# Editing a nanobody against a plasmid killer protein

The target is the plasmid maintenance system killer protein from Corynebacterium.

Target sequence: MEFRRNSLRRFHTNGVPPKYIPPELRAAARRKLVMIARATNINDLRIPPANHLERLSGNLDGYYSIRVNAQWRIIFIWTEKGAVDVEFTDYHH

Starting nanobody, numbered sequentially along the chain: QVQLVESGGGLVQAEGSLRLSCLVSGDISGAKAMGWYRQAPGKQREFVARILNNGSTLYADSVRGRFTISKDNSKKTLYLQMGSLQPEDTAVYYCRLITRDYYWGQGTQVTVSS

Predicted starting complex, target first:
């Protein structure tokens, strides 16, 4: 599992939260990162359904996303060796 | 079998420019993305730029506006045009191809002197 930025990797591995992730979302975001890290197949991420696993289009064609809440998503490219370019992004601000 | 060969690295003065090339050989059907990463001494490898199969581009914040990724599908070549180079850009630069799997090149050294 590989991250777009080192601060997100440190958050996943050491629990050091990056400033750009809202404090109220940090626990949920870290749980979702663990789900992505443990997945062996992309379809594992359809559970729980609240992930709303989707394949993105447009400028992010080839990425998948799962939701953290209505505004924030974790996006990544899926490979046989797991997720790469994992990023936490503000979908609505 | 897929192979990636980087070239174009070297020594350049601060504010200078370099163009890196990555020649891809082998079967690239199913390609999802190509990109550039770099590793400075004593640091972890970091993302620099990515180009998606549809031509959309992504950049690390540290290089946005200074670097341009592009590709030539007919030549199976990925490029990184690097401008306004700073000593902090000194690193080994690696080409990457993402398919169902992923592949790394051997790297090319870029050194930016003050």
């Amino acid at each position: 599992m590989e991250f777009r930025r080192n601060s997100l990797r440190r958050f996943h591995t050491n629990g050091v939260p990056p400033k750009y992730i809202p404090p109220e979302l940090r626990a949920a975001a870290r749980r979702k990162l663990v789900m992505i890290a443990r997945a062996t197949n992309i379809n594992d991420l359809r559970i729980p359904p609240a992930n709303h696993l989707e394949r993105l289009s447009g400028n992010l064609d080839g990425y998948y996303s799962i939701r953290v809440n209505a505004q924030w998503r974790i996006i990544f490219i899926w490979t046989e060796k797991g997720a790469v370019d994992v990023e936490f992004t503000d979908y609505h601000h | 079998q897929v192979q990636l060969v980087e070239s174009g690295g070297g020594l350049v003065q601060a504010e200078g420019s370099l163009r890196l090339s990555c020649l891809v050989s082998g079967d690239i059907s199913g390609a999802k993305a190509m990109g550039w990463y770099r590793q400075a001494p004593g640091k972890q490898r970091e993302f620099v730029a990515r180009i998606l199969n549809n031509g959309s581009t992504l950049y690390a914040d540290s290089v946005r506006g200074r670097f341009t990724i592009s590709k030539d599908n007919s030549k199976k070549t990925l490029y990184l045009q690097m401008g306004s180079l700073q000593p902090e850009d000194t690193a080994v630069y690696y080409c990457r191809l993402i398919t169902r799997d992923y592949y790394w090149g051997q790297g090319t050294q870029v050194t930016v002197s003050s």

Every structure and outcome here is a computed prediction, not a laboratory measurement.

## 1. L52W and N54L

Do L52W and N54L affect how the nanobody binds? They seem to: predicted binding weakens sharply. In the binder's CDR2 loop, Leu52 rests against target Leu60 and Tyr63, while Asn54 hydrogen-bonds to the backbone of target Gly58. The variant has no reliable placement. Tryptophan may be too bulky, and leucine's side chain cannot hydrogen-bond, but the two effects can't be separated.

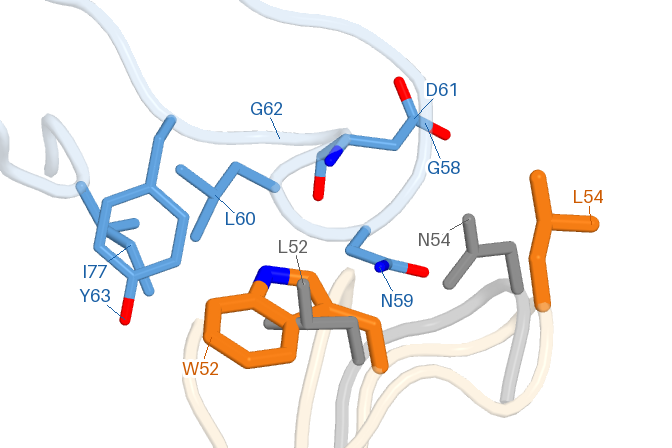
L52W and N54L overlaid on the parent's pose near target Gly58, Leu60 and Tyr63, with old side chains gray, new ones orange and target residues blue. Each close-up shows one of several predicted models, with close polar atoms joined by dashes; the text follows the consensus of the predictions, so the two can differ.

## 2. L52I and Y102N

Would L52I with Y102N make a stronger or weaker candidate? Weaker, the prediction suggests, with no dependable pose. Binder Tyr102, in CDR3, lies against target Thr79, Lys81 and Val84, a surface that small, polar asparagine probably covers poorly. Isoleucine's earlier branch may also fit position 52 less well.

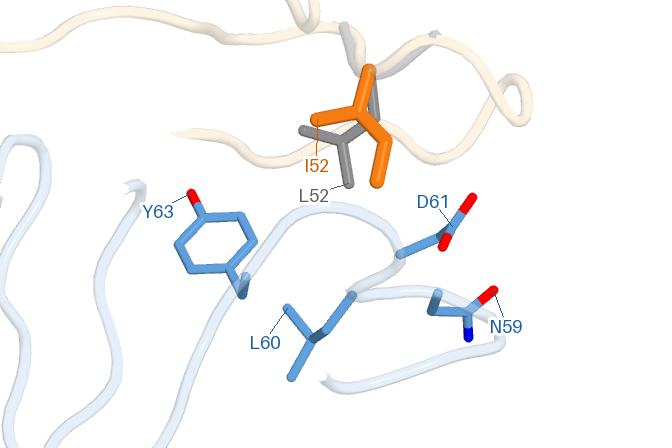
L52I overlaid on the parent's pose beside target Leu60 and Tyr63.

## 3. K32V and Y102S

Gain, loss or no change from K32V and Y102S? A predicted loss, and the pose is uncertain. Binder Lys32, in CDR1, hydrogen-bonds to the backbone of target Trp78, which valine's side chain cannot do. Serine meanwhile removes the ring at position 102. Either could be responsible.

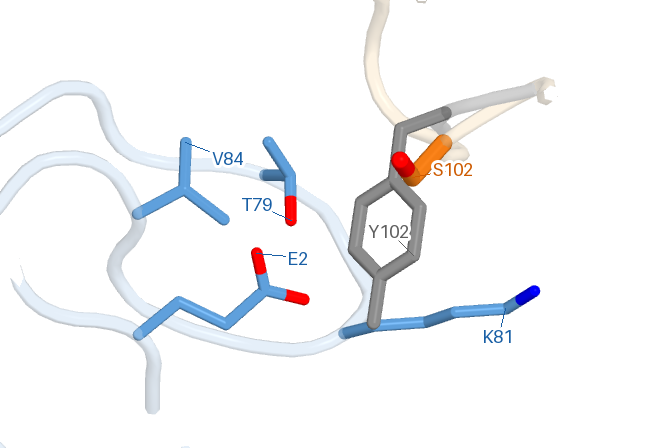
Y102S overlaid on the parent's pose near target Thr79, Lys81 and Val84.

## 4. R100T

Does R100T alter binding? It doesn't appear to in the prediction. Binder Arg100, in CDR3, forms a salt bridge with target Glu80. Threonine gives that up but still nestles against Glu80 and keeps their backbone-to-backbone hydrogen bond. The charge looks dispensable, and the parent sequence stays as it is.

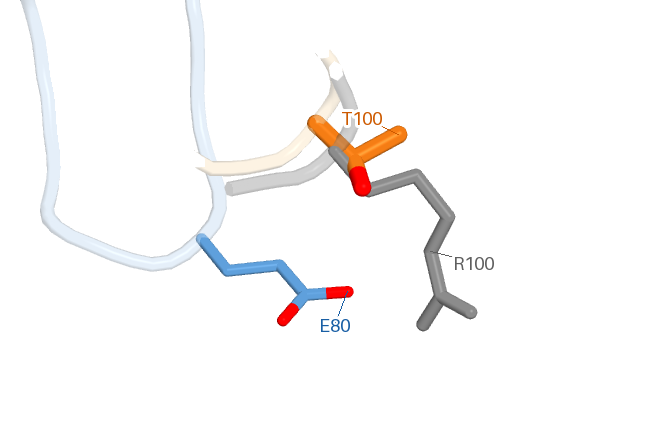
R100T beside target Glu80.

## 5. L52S

Is the L52S variant a stronger or weaker candidate? Much weaker, as modelled, and it finds no convincing pose. Serine is too short and polar to replace leucine against target Leu60 and Tyr63. Since this edit comes alone, it suggests that binder Leu52 is a hydrophobic anchor.

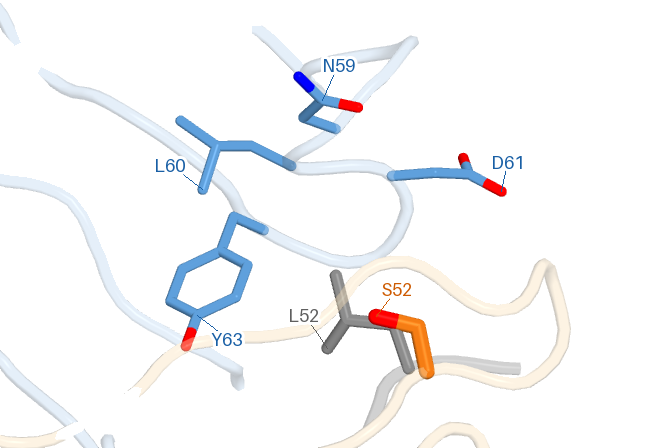
L52S overlaid on the parent's pose near target Leu60 and Tyr63.

## 6. S56Y

Does S56Y bring a gain, a loss or no change? A large predicted gain. Binder Ser56, in CDR2, touches target Asn59, whereas tyrosine also reaches Leu60, plausibly burying more nonpolar surface. Binder Asn54 adds a hydrogen bond to the backbone of target Asn59, and binder Gln44 and Leu58 settle against target Arg9 and Arg4, respectively. This becomes the parent sequence.

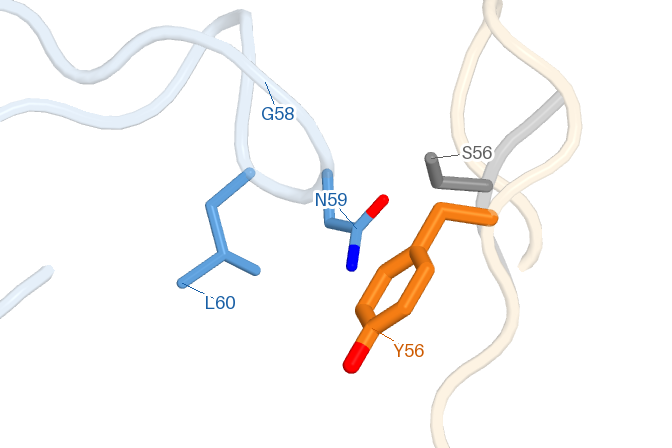
S56Y alongside target Gly58, Asn59 and Leu60.

## 7. L58H and Y102L

Do L58H and Y102L influence binding? Apparently so: it is predicted to weaken greatly, leaving no trustworthy pose. Histidine puts a polar ring where binder Leu58, in CDR2, meets target Arg4. Binder Tyr102 now hydrogen-bonds to target Glu2 while touching Lys81 and Val84, and leucine lacks the hydroxyl for that bond. Both edits could contribute.

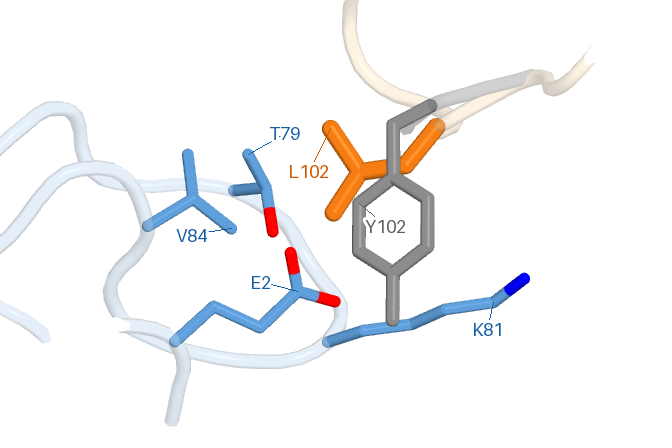
Y102L overlaid on the parent's pose near target Glu2, Lys81 and Val84.

## 8. L58I and R100T

Would L58I with R100T be stronger or weaker? Stronger, by the prediction. Binder Ile58 keeps leucine's contact with target Arg4 and adds Tyr63. Binder Thr100 trades the salt bridge to target Glu80 for an extra hydrogen bond and close contact. Binder Gln44 shifts from leaning on target Arg9 to hydrogen-bonding with it.

R100T was neutral earlier, which points toward isoleucine's shape, though that test used a different parent sequence. Both edits carry forward.

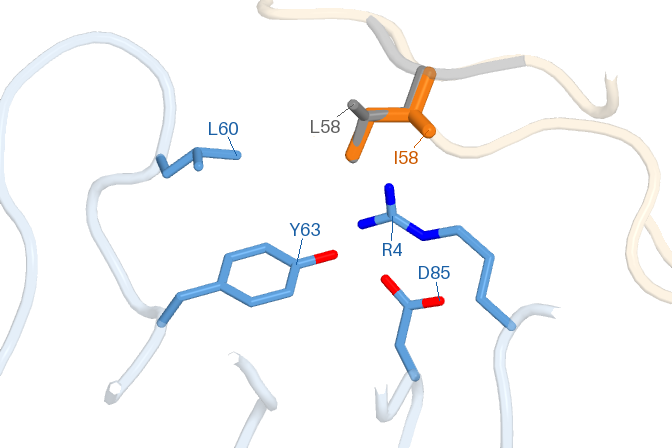
L58I among target Arg4, Leu60, Tyr63 and Asp85.

## 9. D101Q

Gain, loss or no change from D101Q? A computed loss. Binder Asp101, in CDR3, lies against target Lys81 and forms a salt bridge with it, despite the nearby negative charge of target Glu80. Glutamine removes that repulsion and hydrogen-bonds to Glu80, but loses Lys81. The salt bridge seems to be worth more.

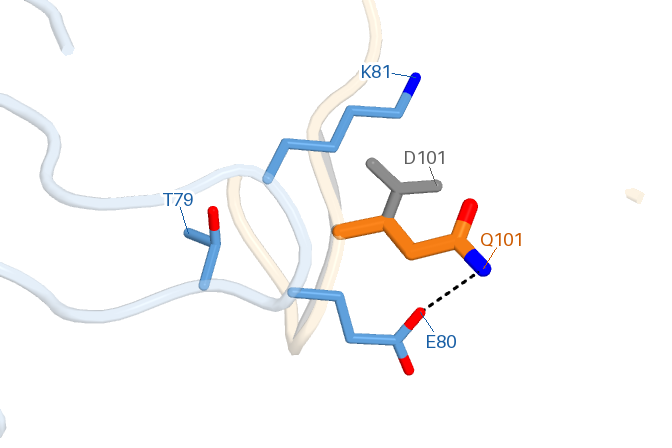
D101Q beside target Glu80 and Lys81.

## 10. I58Y

Does I58Y make a difference to binding? It seems to: predicted binding drops steeply, and the placement becomes unreliable. Binder Ile58 fits against target Arg4 and Tyr63, where a long aromatic side chain may simply lack room.

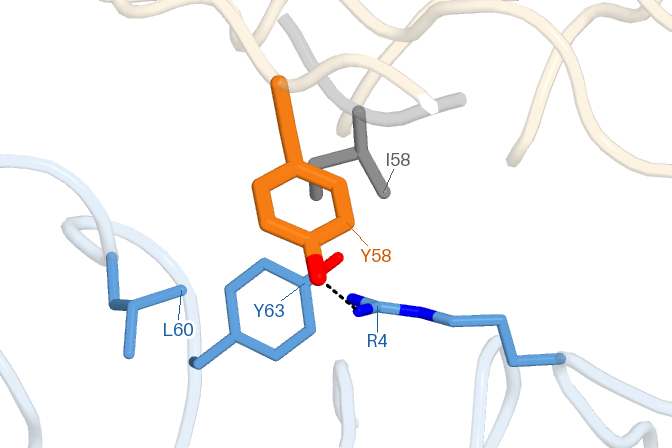
I58Y near target Arg4, Leu60 and Tyr63.

## 11. A33F and R50E

Do A33F and R50E make a stronger or weaker candidate? Far weaker in the prediction, with no settled pose. Binder Ala33, in CDR1, only grazes target Ile77, but phenylalanine could overfill the gap. Binder Arg50, in CDR2, forms a salt bridge with target Asp85, so glutamate would turn attraction into repulsion. Neither edit is tested alone.

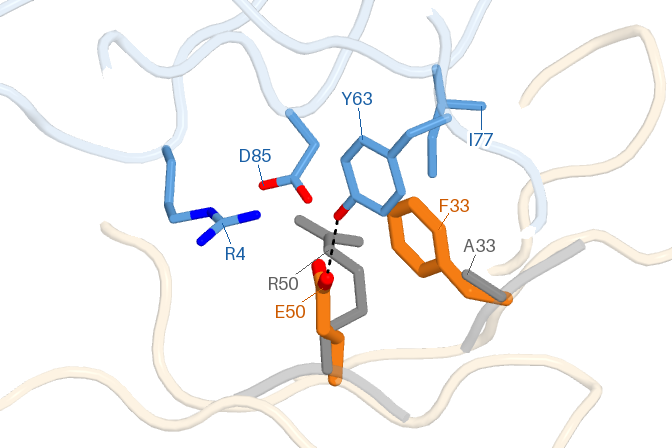
R50E and A33F near target Asp85 and Ile77.

## 12. N54L and D101Y

Are N54L and D101Y a gain, a loss or neither? A large predicted loss. Binder Asn54 hydrogen-bonds to the backbone of target Gly58 and Asn59, while leucine merely brushes Gly58. Binder Tyr101 touches and hydrogen-bonds to target Glu80 but abandons Lys81, and binder Thr100 loses some contact with Glu80. The new interactions apparently cannot repay the lost ones.

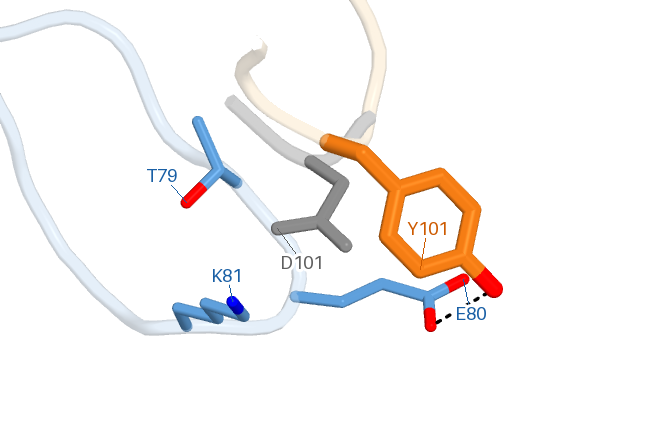
D101Y beside target Glu80 and Lys81.

## 13. I58K

Does I58K affect binding? It seems to: modelled binding is much weaker, and no credible pose emerges. Lysine replaces the binder's compact hydrophobic contact with target Arg4 and Tyr63 with a flexible, positive side chain. Repulsion from Arg4 and a poorer fit are both plausible causes.

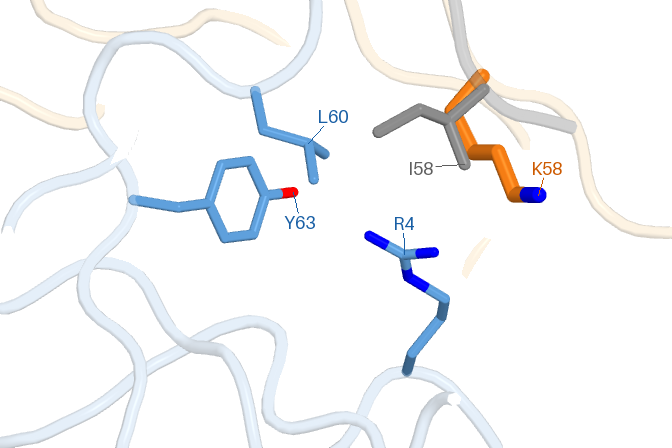
I58K near target Arg4, Leu60 and Tyr63.

## 14. R50N and N53R

Would R50N with N53R be stronger or weaker? Stronger, the prediction indicates. Binder Asn50 replaces arginine's salt bridge to target Asp85 with a hydrogen bond, and binder Lys32 gains contact with target Ile77. Position 53, also in CDR2, makes no consistent target contact before or after. Asp85 seems content with a neutral partner, but the contacts don't establish which edit helps. Both enter the parent sequence.

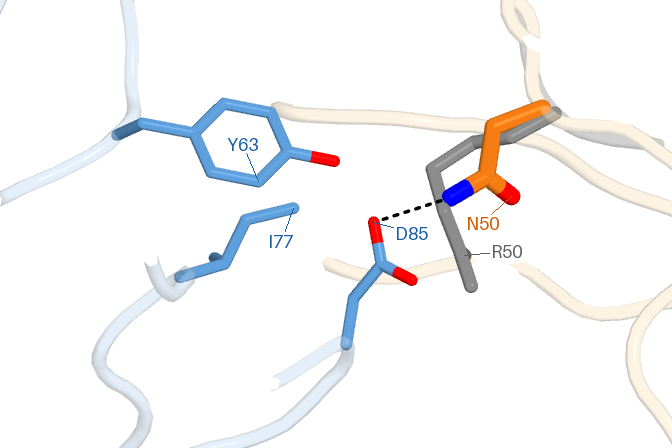
R50N near target Tyr63, Ile77 and Asp85.

## 15. Y56S and D101K

Gain, loss or no change from Y56S and D101K? A heavy predicted loss. Binder Ser56 keeps target Asn59 but lets go of Leu60, and binder Asn54 loses its bond to the Asn59 backbone. Binder Lys101 touches target Glu80, but the salt bridge to Lys81 is gone. That loss echoes step 9, although either edit may contribute here.

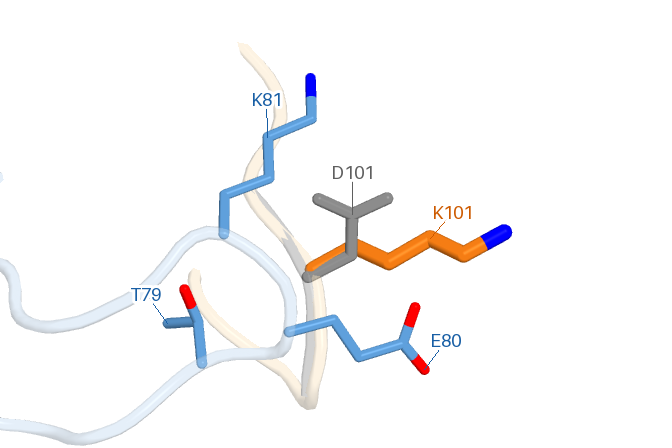
D101K beside target Glu80 and Lys81.

## 16. Y56L and I58L

Do Y56L and I58L change binding? They seem to: it is expected to weaken markedly. Binder Leu56 reaches target Asn59 but not Leu60. Binder Leu58 only skims target Arg4, Tyr63 and Asp85, and binder Thr100 loses a hydrogen bond to target Glu80. Both new side chains are hydrophobic, so shape probably matters too.

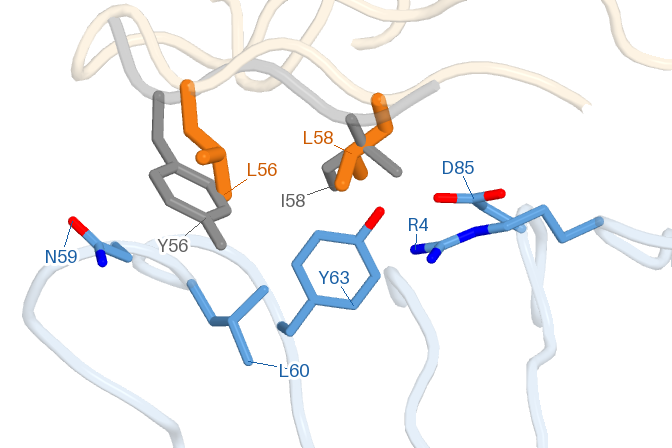
Y56L and I58L near target Arg4, Asn59, Leu60 and Tyr63.

## 17. Y56S and T100N

Is Y56S with T100N stronger or weaker? Neither: it is predicted to be about equivalent. Binder Asn100 keeps only the backbone hydrogen bond to target Glu80. Binder Ser56 loses target Leu60 but still touches Asn59 and hydrogen-bonds to the Gly58 backbone. Binder Asn54 loses its bond to Asn59, yet it and Leu52 gain contact with target Asp61.

This rearrangement may compensate for the missing ring, so Tyr56 is not indispensable in every setting. The parent sequence is retained.

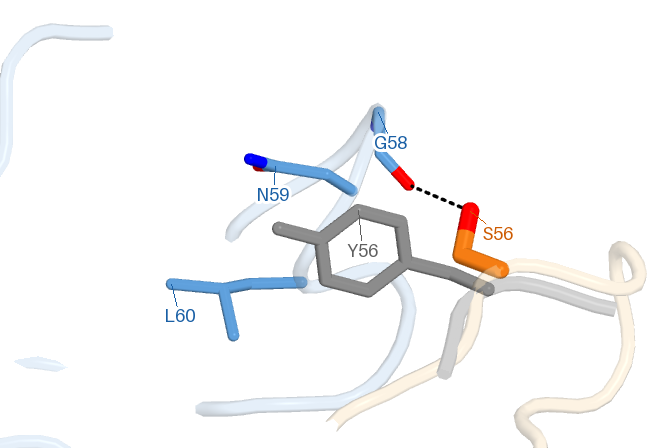
Y56S alongside target Gly58, Asn59 and Leu60.

## What this target wants from a binder

The best design comes from step 14 and carries R50N, N53R, S56Y, L58I and R100T. It has a confidently modelled interface and is predicted to bind far better than the start.

Final sequence: QVQLVESGGGLVQAEGSLRLSCLVSGDISGAKAMGWYRQAPGKQREFVANILRNGYTIYADSVRGRFTISKDNSKKTLYLQMGSLQPEDTAVYYCRLITTDYYWGQGTQVTVSS

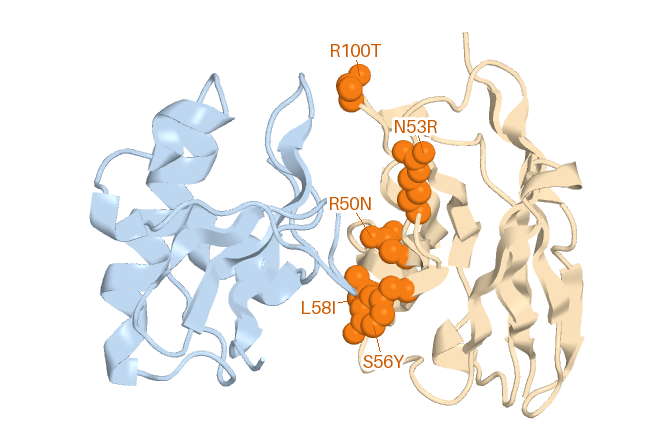
The final complex, with the target pale blue, the binder pale orange and side chains that differ from the start as orange spheres.

In the binder's CDR2, the predictions favor well-fitted hydrophobic side chains: Leu52 against target Leu60 and Tyr63, Ile58 against Arg4 and Tyr63, and Tyr56 over Asn59 and Leu60, though serine can serve there in one combination. Polar partners complete the patch, with binder Asn54 bonding to the backbone of target Gly58 and Asn59, and binder Asn50 to target Asp85.

In CDR3, they favor a negative charge at 101 for target Lys81, and tyrosine at 102 for target Glu2, Lys81 and Val84, although Tyr102 is only ever replaced alongside another edit. Position 100 is more permissive, probably because it holds target Glu80 through its backbone.

Unedited supporting contacts pair binder Gln44 with target Arg9, Phe47 with Arg4, Asp61 with Arg5, Arg96 with Glu2, and Ile98 with Ile77 and Val84. Binder Lys32 also remains, touching target Ile77 and the Trp78 backbone.

The predictions argue against a small polar residue at binder position 52, a bulky aromatic or positive one at 58, and trading the Lys81 salt bridge for contact with Glu80. More tentatively, from paired edits, they discourage leucine at 54, an acid at 50 and added bulk at 33 or 52.